Mutating a minibinder against an NlpC/P60 family protein

The surface this binder covered was made mostly of loops. It belonged to an NlpC/P60 family protein from Erythrobacteraceae, and it mixed nonpolar side chains with exposed backbone, a histidine and several arginines. The binder, 71 residues long, met it with two helices. All structures and outcomes here were computed, with each verdict resting on a predicted interface and none on a laboratory measurement.

Target sequence: MNADAAAFAKAAEDFIGTPFVLHGRSREHGVDCVGLVAGALEHIGRRPSAPHSYRLRNASIAGHLALAADNGFETVADHPAAPPCRGDLLLVRPGPAQAHLMIALSARHFVHAHAGLRRVALHSGKIAWPILHHWRLCAPNSGN

Starting binder: SAEERYKELLDEMEGVYEDMLEKYGKKNGDKIRELFKAGFARLKAAAGNPKLMDDAVIDFIEELNVYLLQQ

Predicted structure:
């Protein structure tokens, strides 16, 4: 509902087709899941704090948590019962050696940097992976 | 450069290796060591080509996750 969440989702949607590059932070050269979130935040005029490095360790989700905490995302209180809303950020676990970020376009459509497809792609339908965390973007000047 | 990218990806894989041994080494350590030996060899064979190196790491992580999900 807030304008920043809608703009964030639209910016993320505009990344569809961008190449996937491990540790990528550039729309031109490619992004990973952290780079997608940071890039969409930059597009809507924010100055995202992104982790210095991103690791694939399954025990190391600290960078993902810091990205959300440092960039205006707040925990959705009713997770897992609350459905995703446009602009929500989800941390999911596709496998034991990987944690992954997805951005909701609606309750049933999500954008994410898809390593297997080598690009930012649309996911349609229910998320099949465990959801570790669910955040919502808050307006910077009204939510500070 | 391709050399800098190789070092970056090698460090990433070494970190994942340490974490997997720490978490799964008691039950699956021999298999994990075998998988990572093959994974490091694939990365080394792709050295000099950033796209091939990236593909090697991405594909290896997918294979590792498949194995671990079956446990």
């Amino acid at each position: 509902m807030n304008a920043d969440a809608a703009a964030f989702a639209k910016a993320a949607e505009d990344f569809i087709g961008t190449p996937f590059v491990l540790h990528g932070r550039s729309r031109e050269h490619g992004v990973d899941c952290v780079g997608l979130v940071a890039g969409a935040l930059e597009h809507i005029g924010r100055r995202p704090s992104a982790p210095h490095s991103y690791r694939l360790r399954n025990a190391s989700i600290a960078g993902h948590l810091a990205l959300a905490a440092d960039n205006g995302f707040e925990t959705v209180a009713d997770h897992p019962a609350a459905p995703p809303c446009r602009g929500d950020l989800l941390l999911v676990r596709p496998g034991p050696a990987q944690a992954h970020l997805m951005i909701a376009l609606s309750a049933r459509h999500f954008v994410h940097a898809h390593a297997g497809l080598r690009r930012v792609a649309l996911h349609s339908g229910k998320i099949a992976w465990p959801i570790l965390h669910h955040w919502r973007l808050c307006a910077p000047n009204s939510g500070n | 450069s391709a050399e800098e990218r190789y070092k970056e990806l090698l460090d990433e894989m070494e970190g994942v290796y340490e974490d997997m041994l720490e978490k799964y080494g008691k039950k699956n350590g021999d298999k994990i060591r075998e998988l990572f030996k093959a994974g490091f060899a694939r990365l080394k064979a792709a050295a000099g080509n950033p796209k091939l190196m990236d593909d090697a790491v991405i594909d290896f992580i997918e294979e590792l996750n498949v194995y671990l999900l079956q446990q």

In the starting model, the binder's first helix ran past target L22, H23 and R55 to R57, reaching P96 and A97. Its second helix lay across target F20, L22, A115, R118 and the loop from G95 to Q98. Each mutant was built from and compared with the best design so far, called the reference.

The first mutant, E12D with L52A, was predicted to enhance affinity. On the first helix, the shorter aspartate kept the glutamate's hydrogen bond to target H23 and its contact with L56, but gave up packing against H23 and R55 and a bond to the L56 backbone. Binder R5 settled against target L22. Position 52 had no lasting contact in either form, and neither mutation could be credited alone. Both went into the new reference.

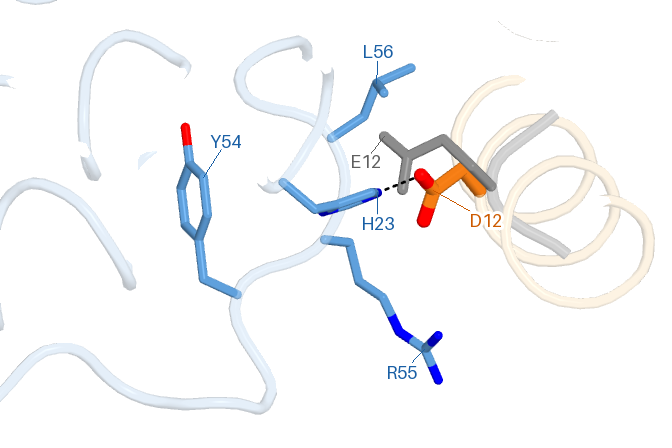
E12D beside target H23, R55 and L56, with the old side chain in gray, the new one in orange and target residues in blue. Only one of the repeated predictions is pictured each time, with dashes for its possible hydrogen bonds; the text counts only contacts that most of the models share.

The R5V and N65L mutant was expected to bind far less avidly than the reference. It could not be placed on the target with confidence. Binder R5 had hydrogen bonded to the backbone of target L22, and N65 to target Q98 and the A97 backbone. Valine and leucine side chains cannot make such bonds, so either loss may have mattered.

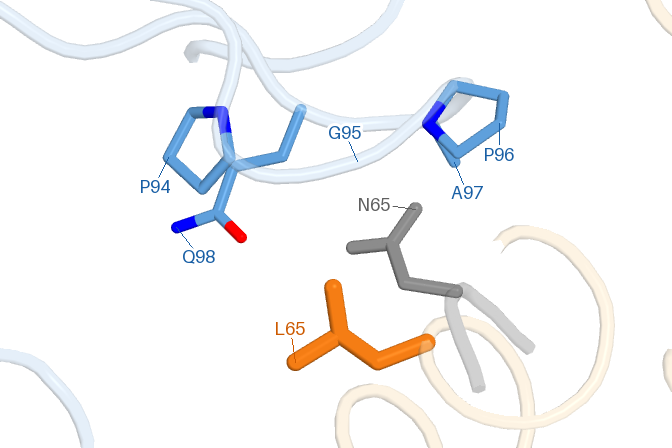
N65L, laid onto the reference pose, with target P94 to Q98.

I58V hurt predicted binding. This second-helix isoleucine had nestled among target F20, L22, A115 and R118. Valine, one carbon smaller, no longer reached F20, which suggested that the extra bulk helped fill the site.

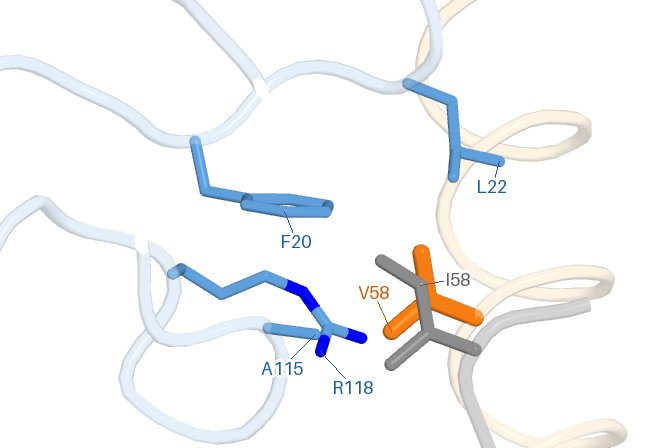
I58V with target F20, L22, A115 and R118.

Set against the reference, D55W with N65Y was judged far worse in modelled binding. No reliable pose emerged. Tryptophan removed the charge behind the salt bridge from binder D55 to target R118, while tyrosine put a large ring where a small amide had bonded to the target loop. Either could have been responsible.

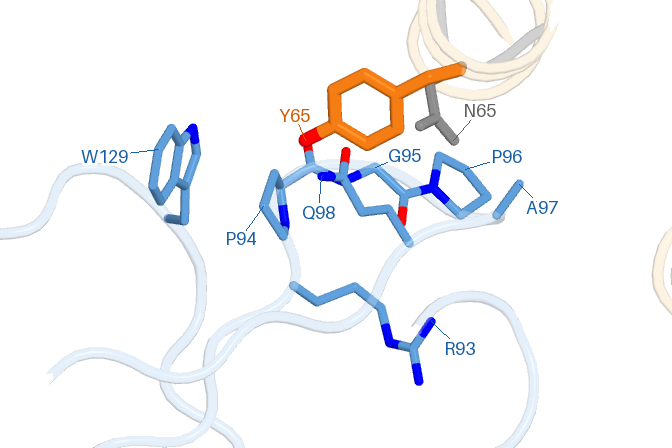
N65Y, laid onto the reference pose, with target R93 to Q98 and W129.

Next came D59P, and the prediction was reduced binding. The aspartate's salt bridge to target R118 gave way to a glancing contact. Proline also lacks the backbone hydrogen that a helix relies on, so it may have disturbed the second helix as well.

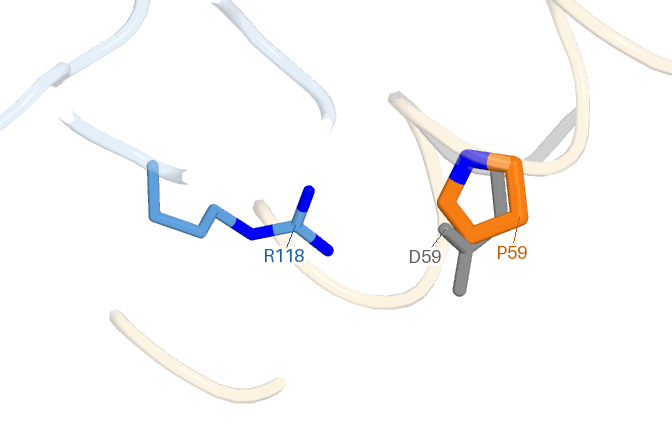
D59P with target R118.

With R5Y and D12E made together, the binder was expected to bind worse. Tyrosine only grazed target L22 and H23, losing the arginine's bond to the L22 backbone. Glutamate still bonded to target H23 but leaned on R55 instead of L56. The cost could not be divided between them.

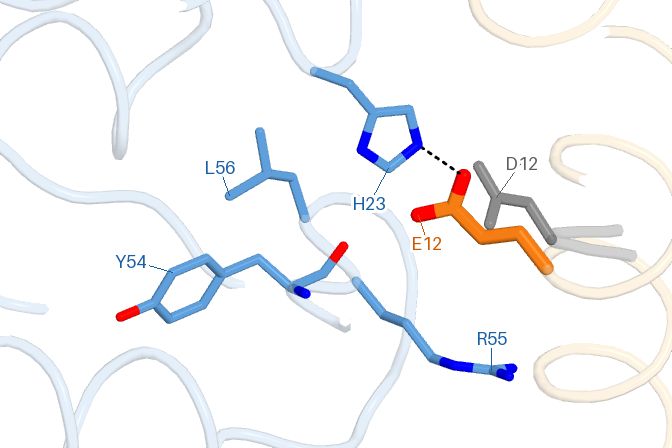
D12E with target H23, R55 and L56.

D12H with D54Y was computed to reduce affinity sharply. Histidine traded the bond to target H23 for one to the L56 backbone. Tyrosine, on the second helix, lay against target F20 and L22 and bonded to the L22 backbone. Meanwhile binder R5 and V57 lost their packing with target L22, and Y24 with target P96, so the new contacts may have come at the expense of the wider fit.

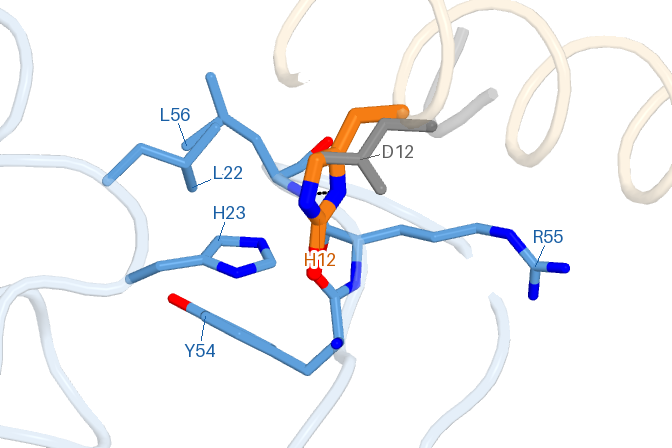
D12H with target L22, H23, R55 and L56.

The D11E and I61Q mutant was predicted to bind less avidly than the reference. Binder position 11 lost a faint contact with target R55, and position 61 stayed loosely near target A97, now also brushing Q98. Putting a polar amide in place of isoleucine may have been unfavorable, but these small contact changes explained little.

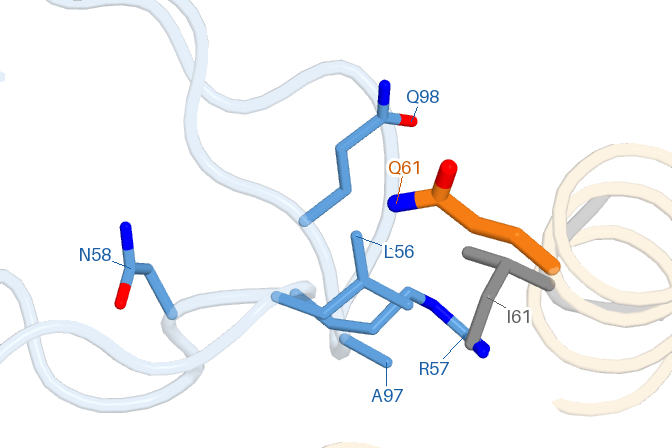
I61Q with target L56, A97 and Q98.

D54Q helped predicted binding. The aspartate had only skimmed target V21 and L22, whereas glutamine rested against L22 and hydrogen bonded to the backbone of F20 and L22. Its longer reach and its ability to donate hydrogen bonds probably suited this exposed loop. Binder L9 also gained contact with target L22, while I58 lost it. This mutant became the reference.

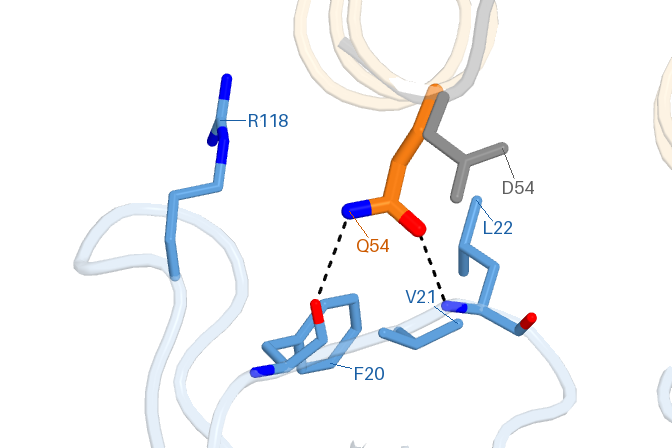
D54Q with target F20, V21 and L22.

A47K was compared with that reference, and its modelled binding was judged about equivalent. Neither residue at this binder loop position stayed in touch with the target. Salt bridges appeared elsewhere, from binder D11 to target R55 and binder E18 to target R57, without a clear benefit. The mutation was not kept.

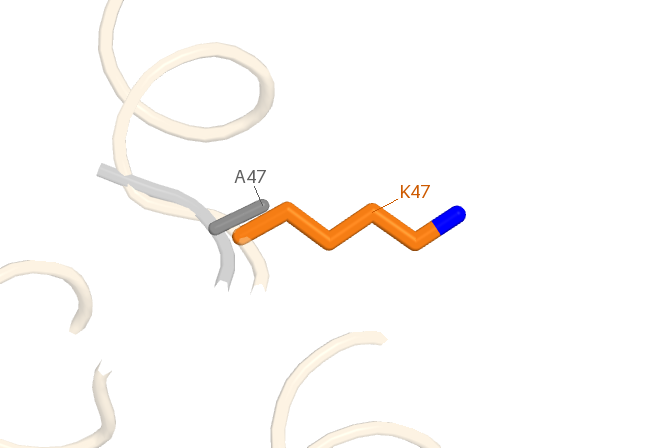
A47K, with no target residue near enough to draw.

For E62D, the prediction was essentially no effect on binding. Binder E62 had bonded to the backbone of target G116 in the starting model, but had no persistent contact by this stage, and neither did aspartate. There was apparently little to lose by shortening it, and the reference stood.

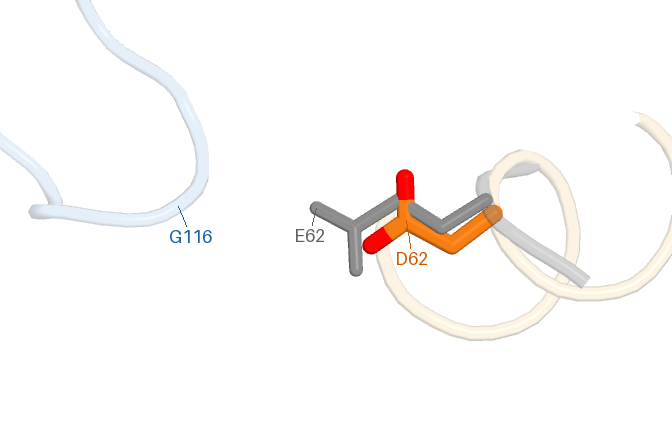
E62D with target G116.

With D12H alone, the binder was expected to bind about equally well. Histidine kept the hydrogen bond to target H23, though not the packing against it. This hinted that the earlier D12H and D54Y mutant had suffered from the tyrosine or from the combination, although the reference had changed since then. Aspartate was retained.

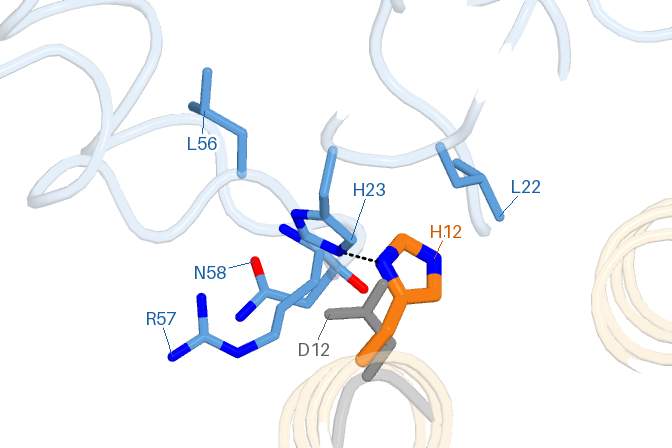
D12H with target L22, H23 and L56 to N58.

L68F came out as an affinity-reducing mutation in the model. Both side chains, near the end of the second helix, sat against target P96. The ring may have fitted less comfortably than leucine, but the contacts gave no clear reason.

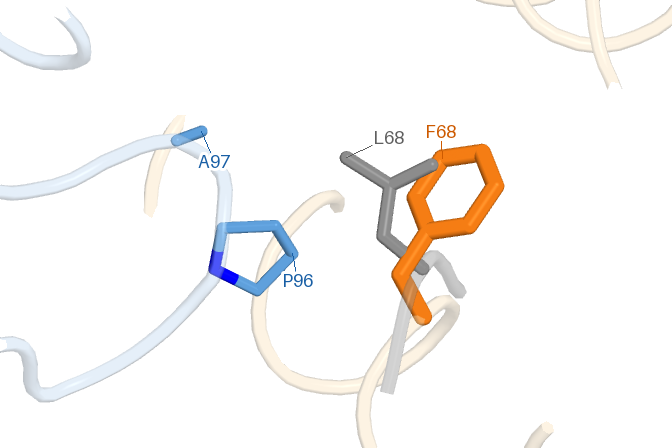
L68F with target P96 and A97.

The D55Y mutant was predicted to hold the target less tightly than the reference. Tyrosine lay against target R118 but could not replace the salt bridge, and binder I58 lost its own contact with that arginine. A negative charge seemed to serve better here than aromatic bulk.

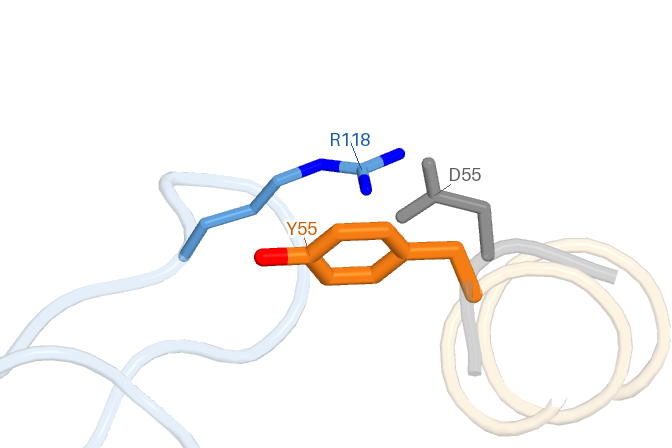
D55Y with target R118.

F36Y helped computed binding. Neither ring at this first-helix position made steady contact with the target. Elsewhere, binder M20 gained contact with target P96, Q54 with target F20 and I61 with target A97, while N65 slipped off target P96. The added hydroxyl may have adjusted how the helices sat, though the mechanism remained unclear. This mutant became the reference.

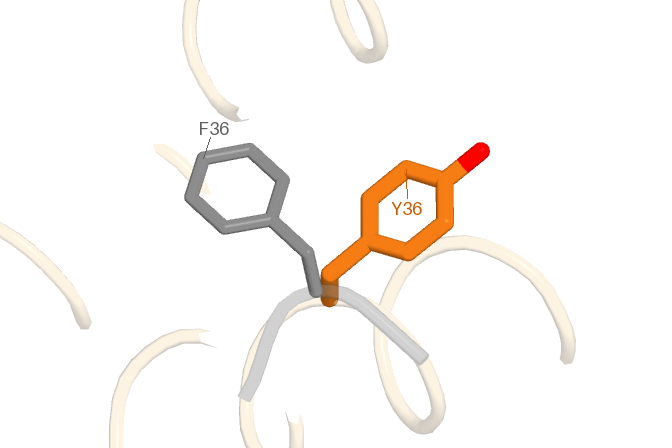
F36Y, with no target residue near enough to draw.

When V57Y was weighed against the new reference, its predicted binding was judged worse. Tyrosine touched target L22 as valine had, but binder Q54 lost its packing there, and D12 lost its packing with target H23 and L56. The larger side chain plausibly crowded this part of the interface.

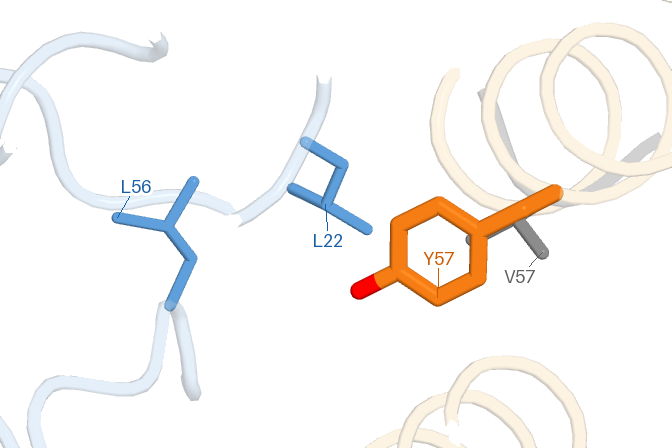
V57Y with target L22 and L56.

For V16A, the prediction was greatly reduced binding. The first-helix valine had pressed against target L56, while alanine merely brushed R55 and N58. Binder D12 also lost target L56, M20 lost target P96 and I61 lost target A97, suggesting that this small nonpolar contact had supported the fit around it.

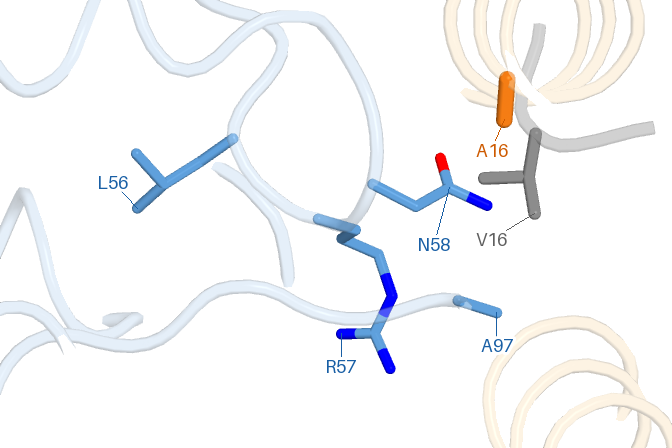
V16A with target L56, R57, N58 and A97.

The best design overall carried E12D, F36Y, L52A and D54Q. It was predicted to bind far better than the starting binder, and its interface was modelled with confidence.

Final binder: SAEERYKELLDDMEGVYEDMLEKYGKKNGDKIRELYKAGFARLKAAAGNPKAMQDAVIDFIEELNVYLLQQ

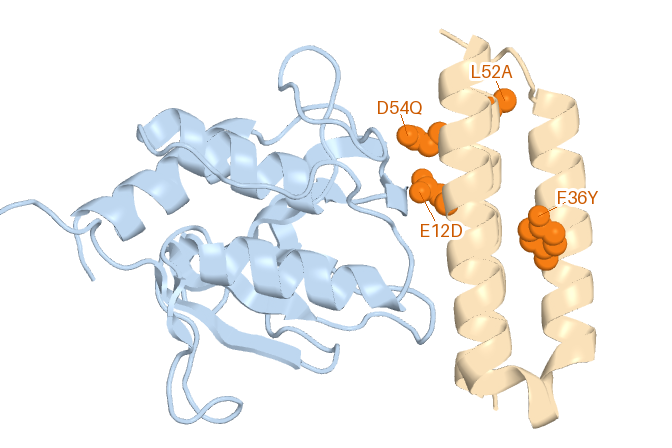
The final complex, with the target in pale blue, the binder in pale orange and the side chains that differ from the start as orange spheres.

The predictions favored medium-sized aliphatic side chains at the nonpolar contacts: binder V16 against target L56, V57 against target L22, I58 against target F20 and A115, and L68 against target P96. Shrinking V16 or I58 was unfavorable, as was putting a ring at 57 or 68. Away from the interface, tyrosine was preferred to phenylalanine at 36.

Among the binder's polar positions, the predictions favored glutamine at 54 to bond with the backbone of target F20 and L22, and aspartate at 55 to pair with target R118. Position 12 accepted aspartate or histidine when the bond to target H23 survived. Binder R5 and N65 looked worth keeping for their bonds to the target backbone, though they were only changed alongside other mutations. The things to avoid, in these models, were proline at 59 and trading a well-placed salt bridge or hydrogen bond for nonpolar bulk.